User: The target is a chemotaxis protein, possibly a single domain of it: MPLPIVIADDSLLARKLLTKALPGGWDVEVTYAANGREALALYRDGKASVMFLDLTMPDMSGYQVLETLRHEDLNTFVIVVSADIQPQAQARVRELGAIAFVAKPVTSEALLPILKEYGLYA

The starting design is a nanobody: QVQLVESVGGLVQPGDSLRLSCAASGPRFNLYPVAWFRQVPGKEREFVSHIIFLGITNYADSVEGRFTISRDSAKRTVYLQMNTLAPEDTAAYYCAARLSADGDPDDTGLYDSWGQGTLVTVSS

A model of the two together, with the target as the first chain:
Amino acid sequence: MPLPIVIADDSLLARKLLTKALPGGWDVEVTYAANGREALALYRDGKASVMFLDLTMPDMSGYQVLETLRHEDLNTFVIVVSADIQPQAQARVRELGAIAFVAKPVTSEALLPILKEYGLYA
Amino acid sequence: QVQLVESVGGLVQPGDSLRLSCAASGPRFNLYPVAWFRQVPGKEREFVSHIIFLGITNYADSVEGRFTISRDSAKRTVYLQMNTLAPEDTAAYYCAARLSADGDPDDTGLYDSWGQGTLVTVSS
């Protein structure tokens, strides 16, 4: 059965680029979220075994999404995708429970080692 | 940290079956790879089986074909079904969890959380 994943980013282009960067042969079902509230709704609906999460979204930031997920048992593998490569940002998202941070622009080469480490890509 | 509790084991006869459960609580309870290990007094813990998030399983040669590991995410529980039990299967059984799937599943040092163990005795 395909693995349900969510791509959460308010930019349509960013969502398309990330979708194209997913490794070939990864059997997934992608659902998109344009904001943090949609991302959380999809998670609560069981559609986010993995969540690719942008930090900068209107209304509810990726940090706020992570804080909420942490209070709700964090039953999703969160991979943060961001242009903000500062070490403090990377440390903060990991402290909040993200399994990884990936700099934009995203490549399959950057994703594959992370997915293999957590048993998400065979 | 996820917390793990094994079911009560038991005393059984050779050829019998027994199912152990490992109940998980805490954050990320459905995400962790879970393994079963067993230990005979005076010996090192021995890998029995593991299951990772995608449902991929591996077994030690000594139990393959007789034991089955499975996960019920709704019940937050991992099971070890042990069939065709022999006296050599007598041990304390432990479930263990780790977040990463990297490395050899038999490396006990990779596991962050452990249950307290449950005794299974197969009469000789």

How does it sit on the target?

Reply: All structures and binding effects here are computed predictions, not experimental measurements. Numbering is sequential along each chain and follows no antibody scheme.

In the binder's CDR1 loop, Arg28 through Leu31 run along target residues Asp73 to Phe77, making backbone hydrogen bonds. In CDR2, Phe53 rests against the target's Ser49, Phe77 and Leu120, and Leu54 against its Gly119 and Leu120. In CDR3, Leu99 through Asp102 meet the end of a target helix at Glu117 and Tyr118. Framework Arg76 forms a salt bridge with target Asp73.

User: What does Leu54Phe do in the binder?

Reply: It is predicted to weaken binding. Leucine lies against target Gly119 and Leu120, whereas the mutant cannot be placed reliably, so its contacts are unknown. A rigid ring may fit this loop less well than a smaller, flexible side chain. The starting design remains the current lead.

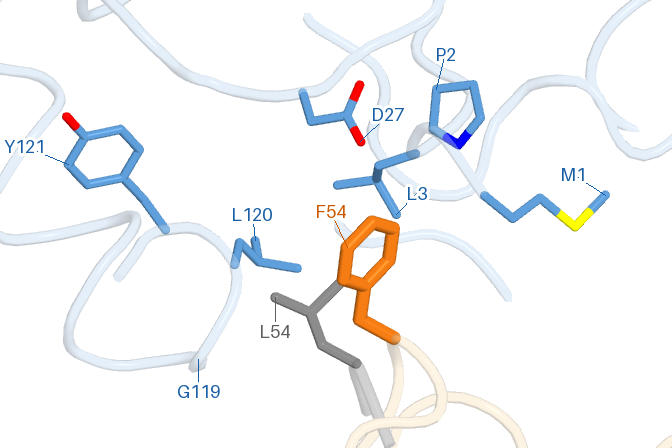
Leu54Phe is shown with the old side chain gray, the new one orange and target residues blue, including Leu3, Gly119 and Leu120. In every panel, a dashed line is a polar contact in that particular model; the discussion ignores those that don't recur across predictions.

User: What about Leu31Ile?

Reply: This mutant ranks lower than the current lead. Leu31 nestles against target Asn75, Thr76 and Phe77, and with isoleucine the binding arrangement becomes uncertain. The side chains are the same size, so moving the branch next to the backbone is the likely problem.

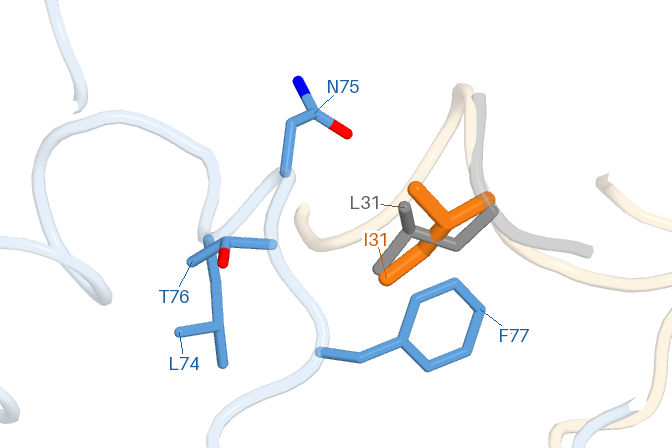
Leu31Ile appears beside target Leu74, Asn75, Thr76 and Phe77.

User: And Leu31Val?

Reply: Computed binding goes down sharply, and no dependable model of the complex emerges. Valine branches as isoleucine does but is shorter, so it may also fall short of the surface around target Phe77. Leucine stays.

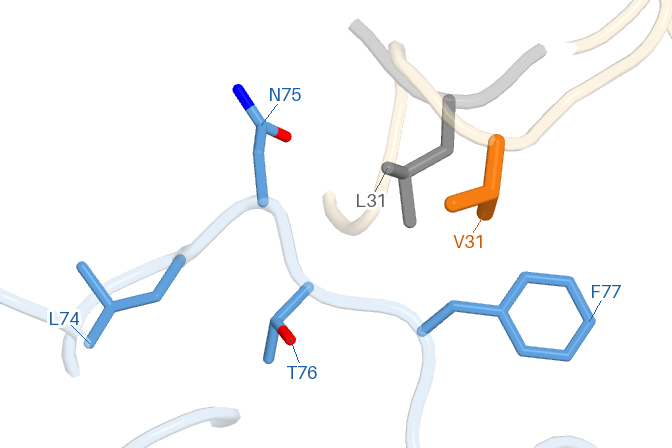
Leu31Val is drawn with target residues Leu74 to Phe77.

User: How does Leu54Tyr fare?

Reply: Predicted binding is reduced, so Leu54 is kept. The mutant's position is too uncertain to tell what replaces the contacts with target Gly119 and Leu120. Both tyrosine and phenylalanine lose ground here, which points to the ring more than the hydroxyl.

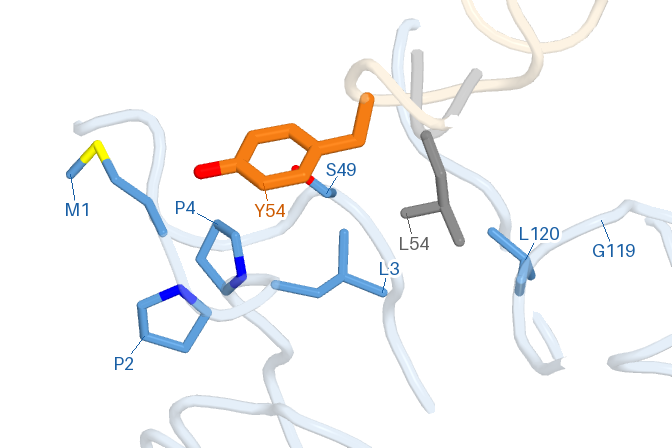
Leu54Tyr is shown among target residues including Leu3, Ser49, Gly119 and Leu120.

User: What happens with Asn30His?

Reply: It ranks far lower and is dropped. Asn30 has a backbone hydrogen bond with target Asn75, while the mutant has no trustworthy placement. Histidine could in principle make the same bond, so the contacts do not explain the loss. Asparagine may favor a loop shape that histidine does not.

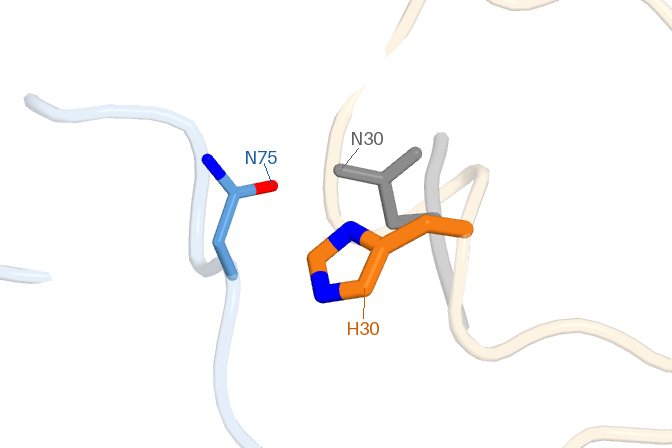
Asn30His appears next to target Asn75.

User: What about Ile52Ala/Ile56Phe/Ala101Ile?

Reply: Predicted binding is improved, and this mutant becomes the current lead. Binder position 52 gives up a faint contact with target Gly119, while Phe56 reaches target Ala122 from a position that had no lasting contact. Ile101 keeps the backbone hydrogen bond with target Glu117 and leans on target Gly119, where alanine met Tyr118.

Nearby, binder Leu99 gains contact with target Phe77, and binder Ser100 now lies against Glu117 and hydrogen-bonds to it. This mutant alone cannot show which substitution is responsible.

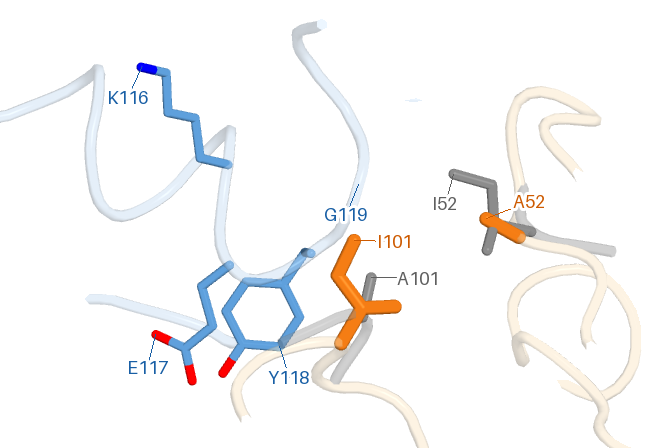
Ala101Ile and Ile52Ala are shown with target Lys116, Glu117, Tyr118 and Gly119.

User: What does the reversal Ala52Ile do?

Reply: Computed binding goes up. The restored isoleucine just grazes target Gly119, where alanine made no lasting contact. That seems too little to explain the gain, and its bulk may also support CDR2. The current lead is now the starting design plus Ile56Phe/Ala101Ile.

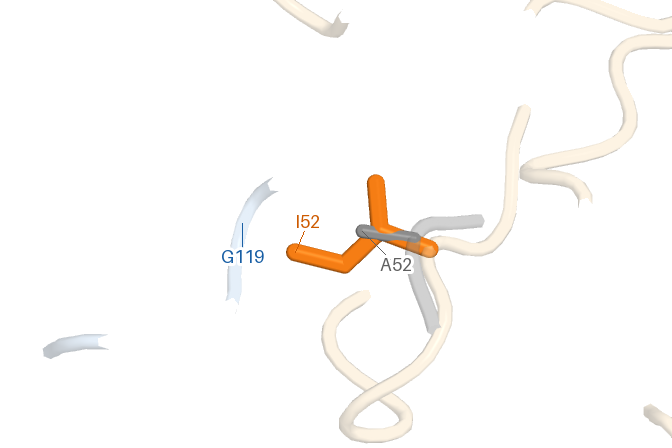
Ala52Ile is drawn beside target Gly119.

User: And the reversal Ile101Ala?

Reply: This mutant is predicted to bind far more weakly, so Ile101 stays. Alanine keeps the backbone bond with target Glu117 but shifts from target Gly119 to Tyr118. Binder Leu99 loses target Phe77, and binder Ser100 trades its close fit against Glu117 for a bond to that residue's backbone. Binder Asp102 regains a backbone bond there too, without making up the loss. Isoleucine probably helps seat the neighboring CDR3 residues.

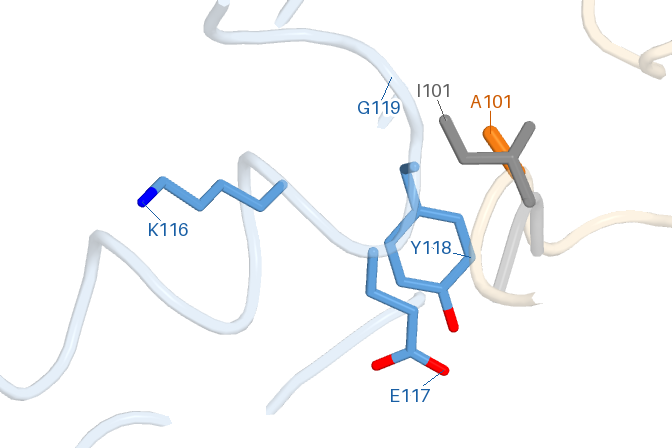
Ile101Ala appears with target residues Lys116 to Gly119.

User: How does Phe53Gln/Leu99Asn/Ser100Arg compare?

Reply: It ranks far lower than the current lead, and its placement is unresolved. In the lead, Phe53 touches target Leu3, Ser49, Phe77 and Leu120, Leu99 touches target Phe77 and Tyr118, and Ser100 bonds to target Glu117. Polar amides probably suit that largely hydrophobic patch poorly, and arginine may be too bulky, but the effects cannot be separated.

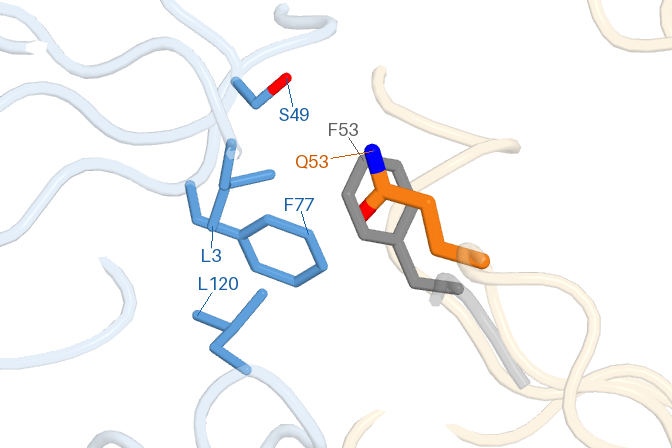
Phe53Gln, overlaid on the earlier design's pose, is shown with target Leu3, Ser49, Phe77 and Leu120.

User: What about Gly26Arg/Arg28Gln/Phe53Leu?

Reply: Predicted binding is greatly reduced, leaving the current lead in place. There, Gly26 skims target Asp73, while Arg28 bonds to the backbones of target Asp73 and Gly97 and lies along Leu74 and Gly97. The mutant gives no reliable structure for comparison. It may disturb CDR1, cover less of target Phe77 from position 53, or both.

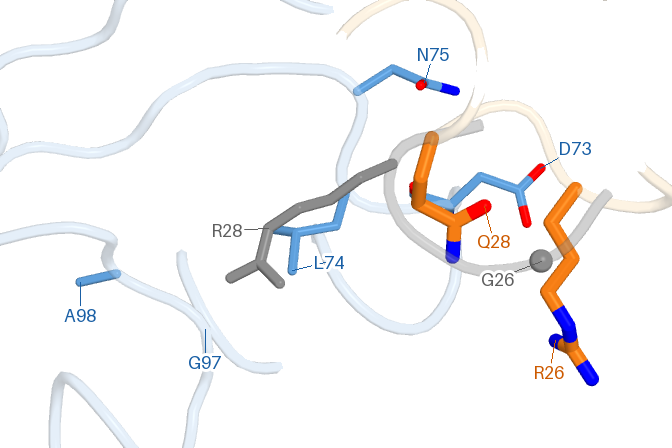
Arg28Gln and Gly26Arg, overlaid on the earlier design's pose, appear with target Asp73, Leu74, Asn75, Gly97 and Ala98.

User: What does Pro33Ala do?

Reply: It is predicted to strengthen binding greatly and joins the current lead. Neither proline nor alanine stays in contact with the target, so the effect is presumably indirect. Binder Ile101 now reaches target Tyr118 as well as Gly119. Removing proline's ring frees the backbone and restores its NH group, which may let the loops settle better.

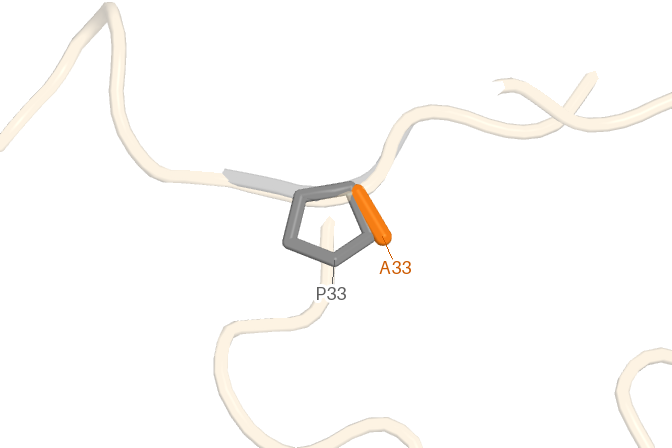
Pro33Ala is shown with no target residue near enough to draw.

User: What does Ile101Ala do in this background?

Reply: Computed binding goes down, and isoleucine is retained. Alanine holds on to target Tyr118 and the Glu117 backbone but loses Gly119. Binder Ser100 again gives up its close fit against Glu117, and both it and binder Asp102 bond to that residue's backbone. The larger side chain is thus favored with or without Pro33.

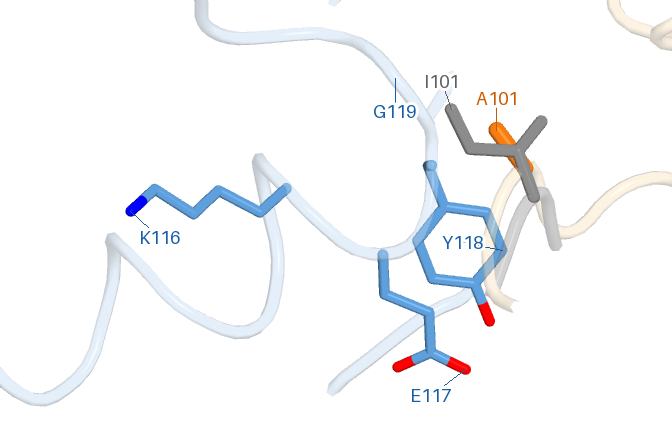
Ile101Ala is drawn beside target Lys116, Glu117, Tyr118 and Gly119.

User: And Asp102Asn?

Reply: Predicted binding is essentially unchanged, so the current lead keeps Asp102. Aspartate sits against target Glu117, bringing negative charges together, and asparagine keeps the contact without the charge. The repulsion seems to cost little, perhaps because water screens it.

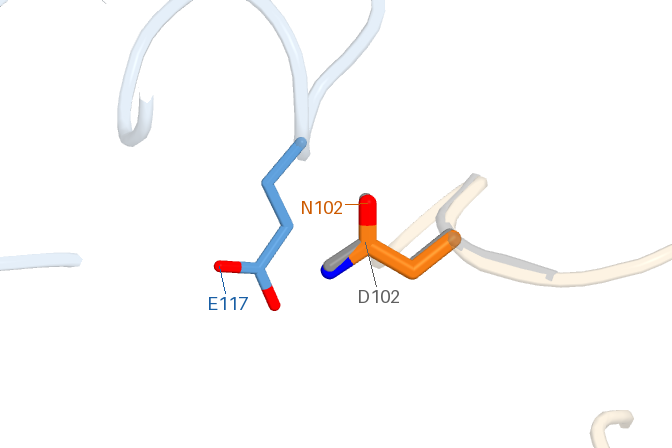
Asp102Asn appears next to target Glu117.

User: How does Arg28Gln fare alone?

Reply: It ranks lower, so arginine stays. Glutamine preserves the backbone bond with target Asp73 and the contact with Leu74, but no longer touches or bonds to target Gly97. Binder Phe29 also loses its hold on target Asp73 and Asn75, and a regained salt bridge from binder Arg76 to Asp73 does not compensate. Arginine's length and hydrogen-bonding tip appear to steady CDR1 across both target loops.

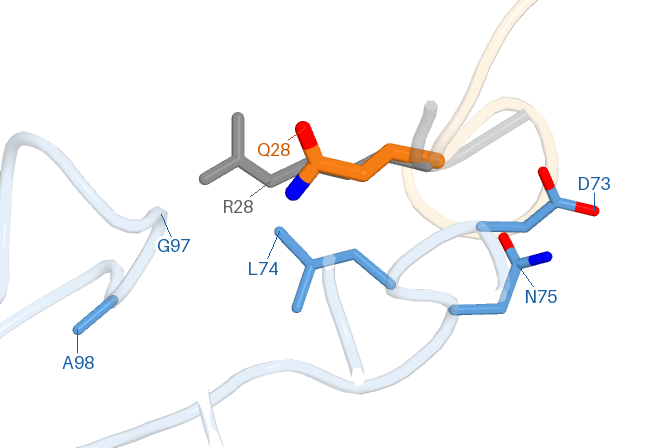
Arg28Gln is shown with target Asp73, Leu74, Asn75, Gly97 and Ala98.

User: What about Arg28Ile/Phe29Leu/Asp102Asn?

Reply: This mutant is predicted to bind much more weakly and is set aside. Its contacts cannot be assigned, but isoleucine's side chain cannot reproduce arginine's bond to target Gly97, and leucine may cover target Asp73 and Asn75 less well than Phe29. Since Asp102Asn alone makes little difference, the CDR1 substitutions are the likelier cause.

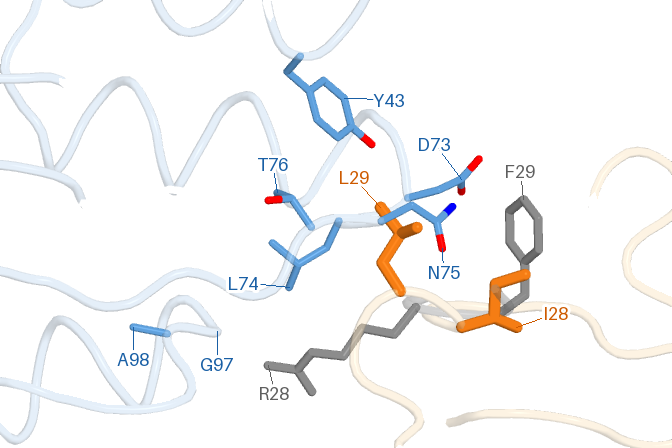
Phe29Leu and Arg28Ile, overlaid on the earlier design's pose, appear with target residues including Asp73, Leu74, Asn75 and Gly97.

User: And Phe53Lys/Leu54Tyr/Asp102Arg?

Reply: Computed binding goes down steeply, with no clear docking position, so the current lead stands. Its Phe53 and Leu54 together cover target Leu3, Ser49, Phe77, Gly119 and Leu120. Lysine would bring a charge onto this mostly nonpolar surface, and Leu54Tyr is already unfavorable in the starting design. Any benefit of Arg102 near target Glu117 cannot be judged in this combination.

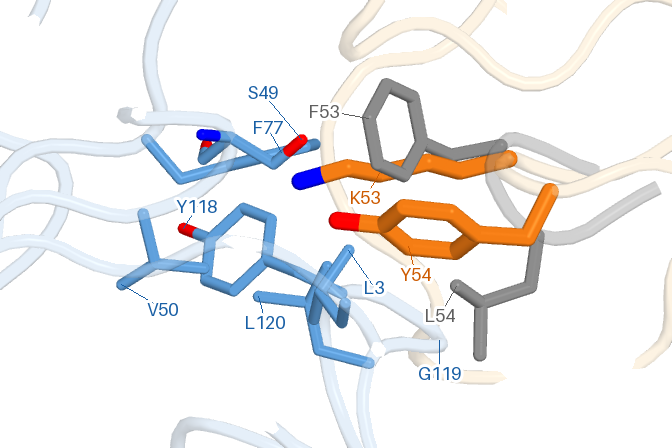
Leu54Tyr and Phe53Lys, overlaid on the earlier design's pose, are drawn with target residues including Leu3, Ser49, Phe77 and Leu120.

User: Which design is best overall?

Reply: The Pro33Ala/Ile56Phe/Ala101Ile mutant, which ranks far higher than the start and has a confidently predicted interface. Its sequence is: QVQLVESVGGLVQPGDSLRLSCAASGPRFNLYAVAWFRQVPGKEREFVSHIIFLGFTNYADSVEGRFTISRDSAKRTVYLQMNTLAPEDTAAYYCAARLSIDGDPDDTGLYDSWGQGTLVTVSS

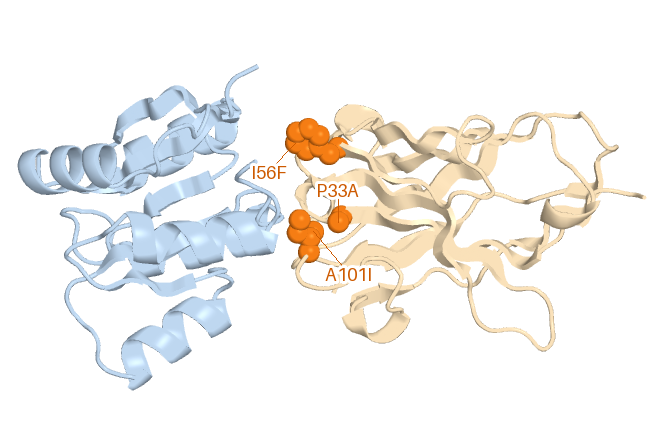
The whole final complex shows the target in pale blue and the binder in pale orange, with the Pro33Ala/Ile56Phe/Ala101Ile side chains as orange spheres.

User: What does this target want from a binder?

Reply: The predictions favor hydrophobic cover around target Phe77, Tyr118 and Leu120, flanked by backbone hydrogen bonds at Asp73, Asn75 and Glu117. On the binder, that means a long, hydrogen-bonding arginine at 28, asparagine at 30, leucines at 31 and 54, and isoleucine at 101. Binder Phe29, Phe53, Leu99 and Ser100 also line the interface, though they are only ever replaced in combinations.

Among binder positions with little or no contact, alanine is strongly favored over proline at 33, and isoleucine is preferred to alanine at 52. Phe56 is carried along without a demonstrated benefit of its own, and position 102 accepts aspartate or asparagine.

The predictions argue against beta-branched residues at 31, aromatic rings at 54, histidine at 30 and shorter side chains at 28 or 101. Less certainly, they disfavor polar or charged replacements for Phe53 and a polar one for Leu99.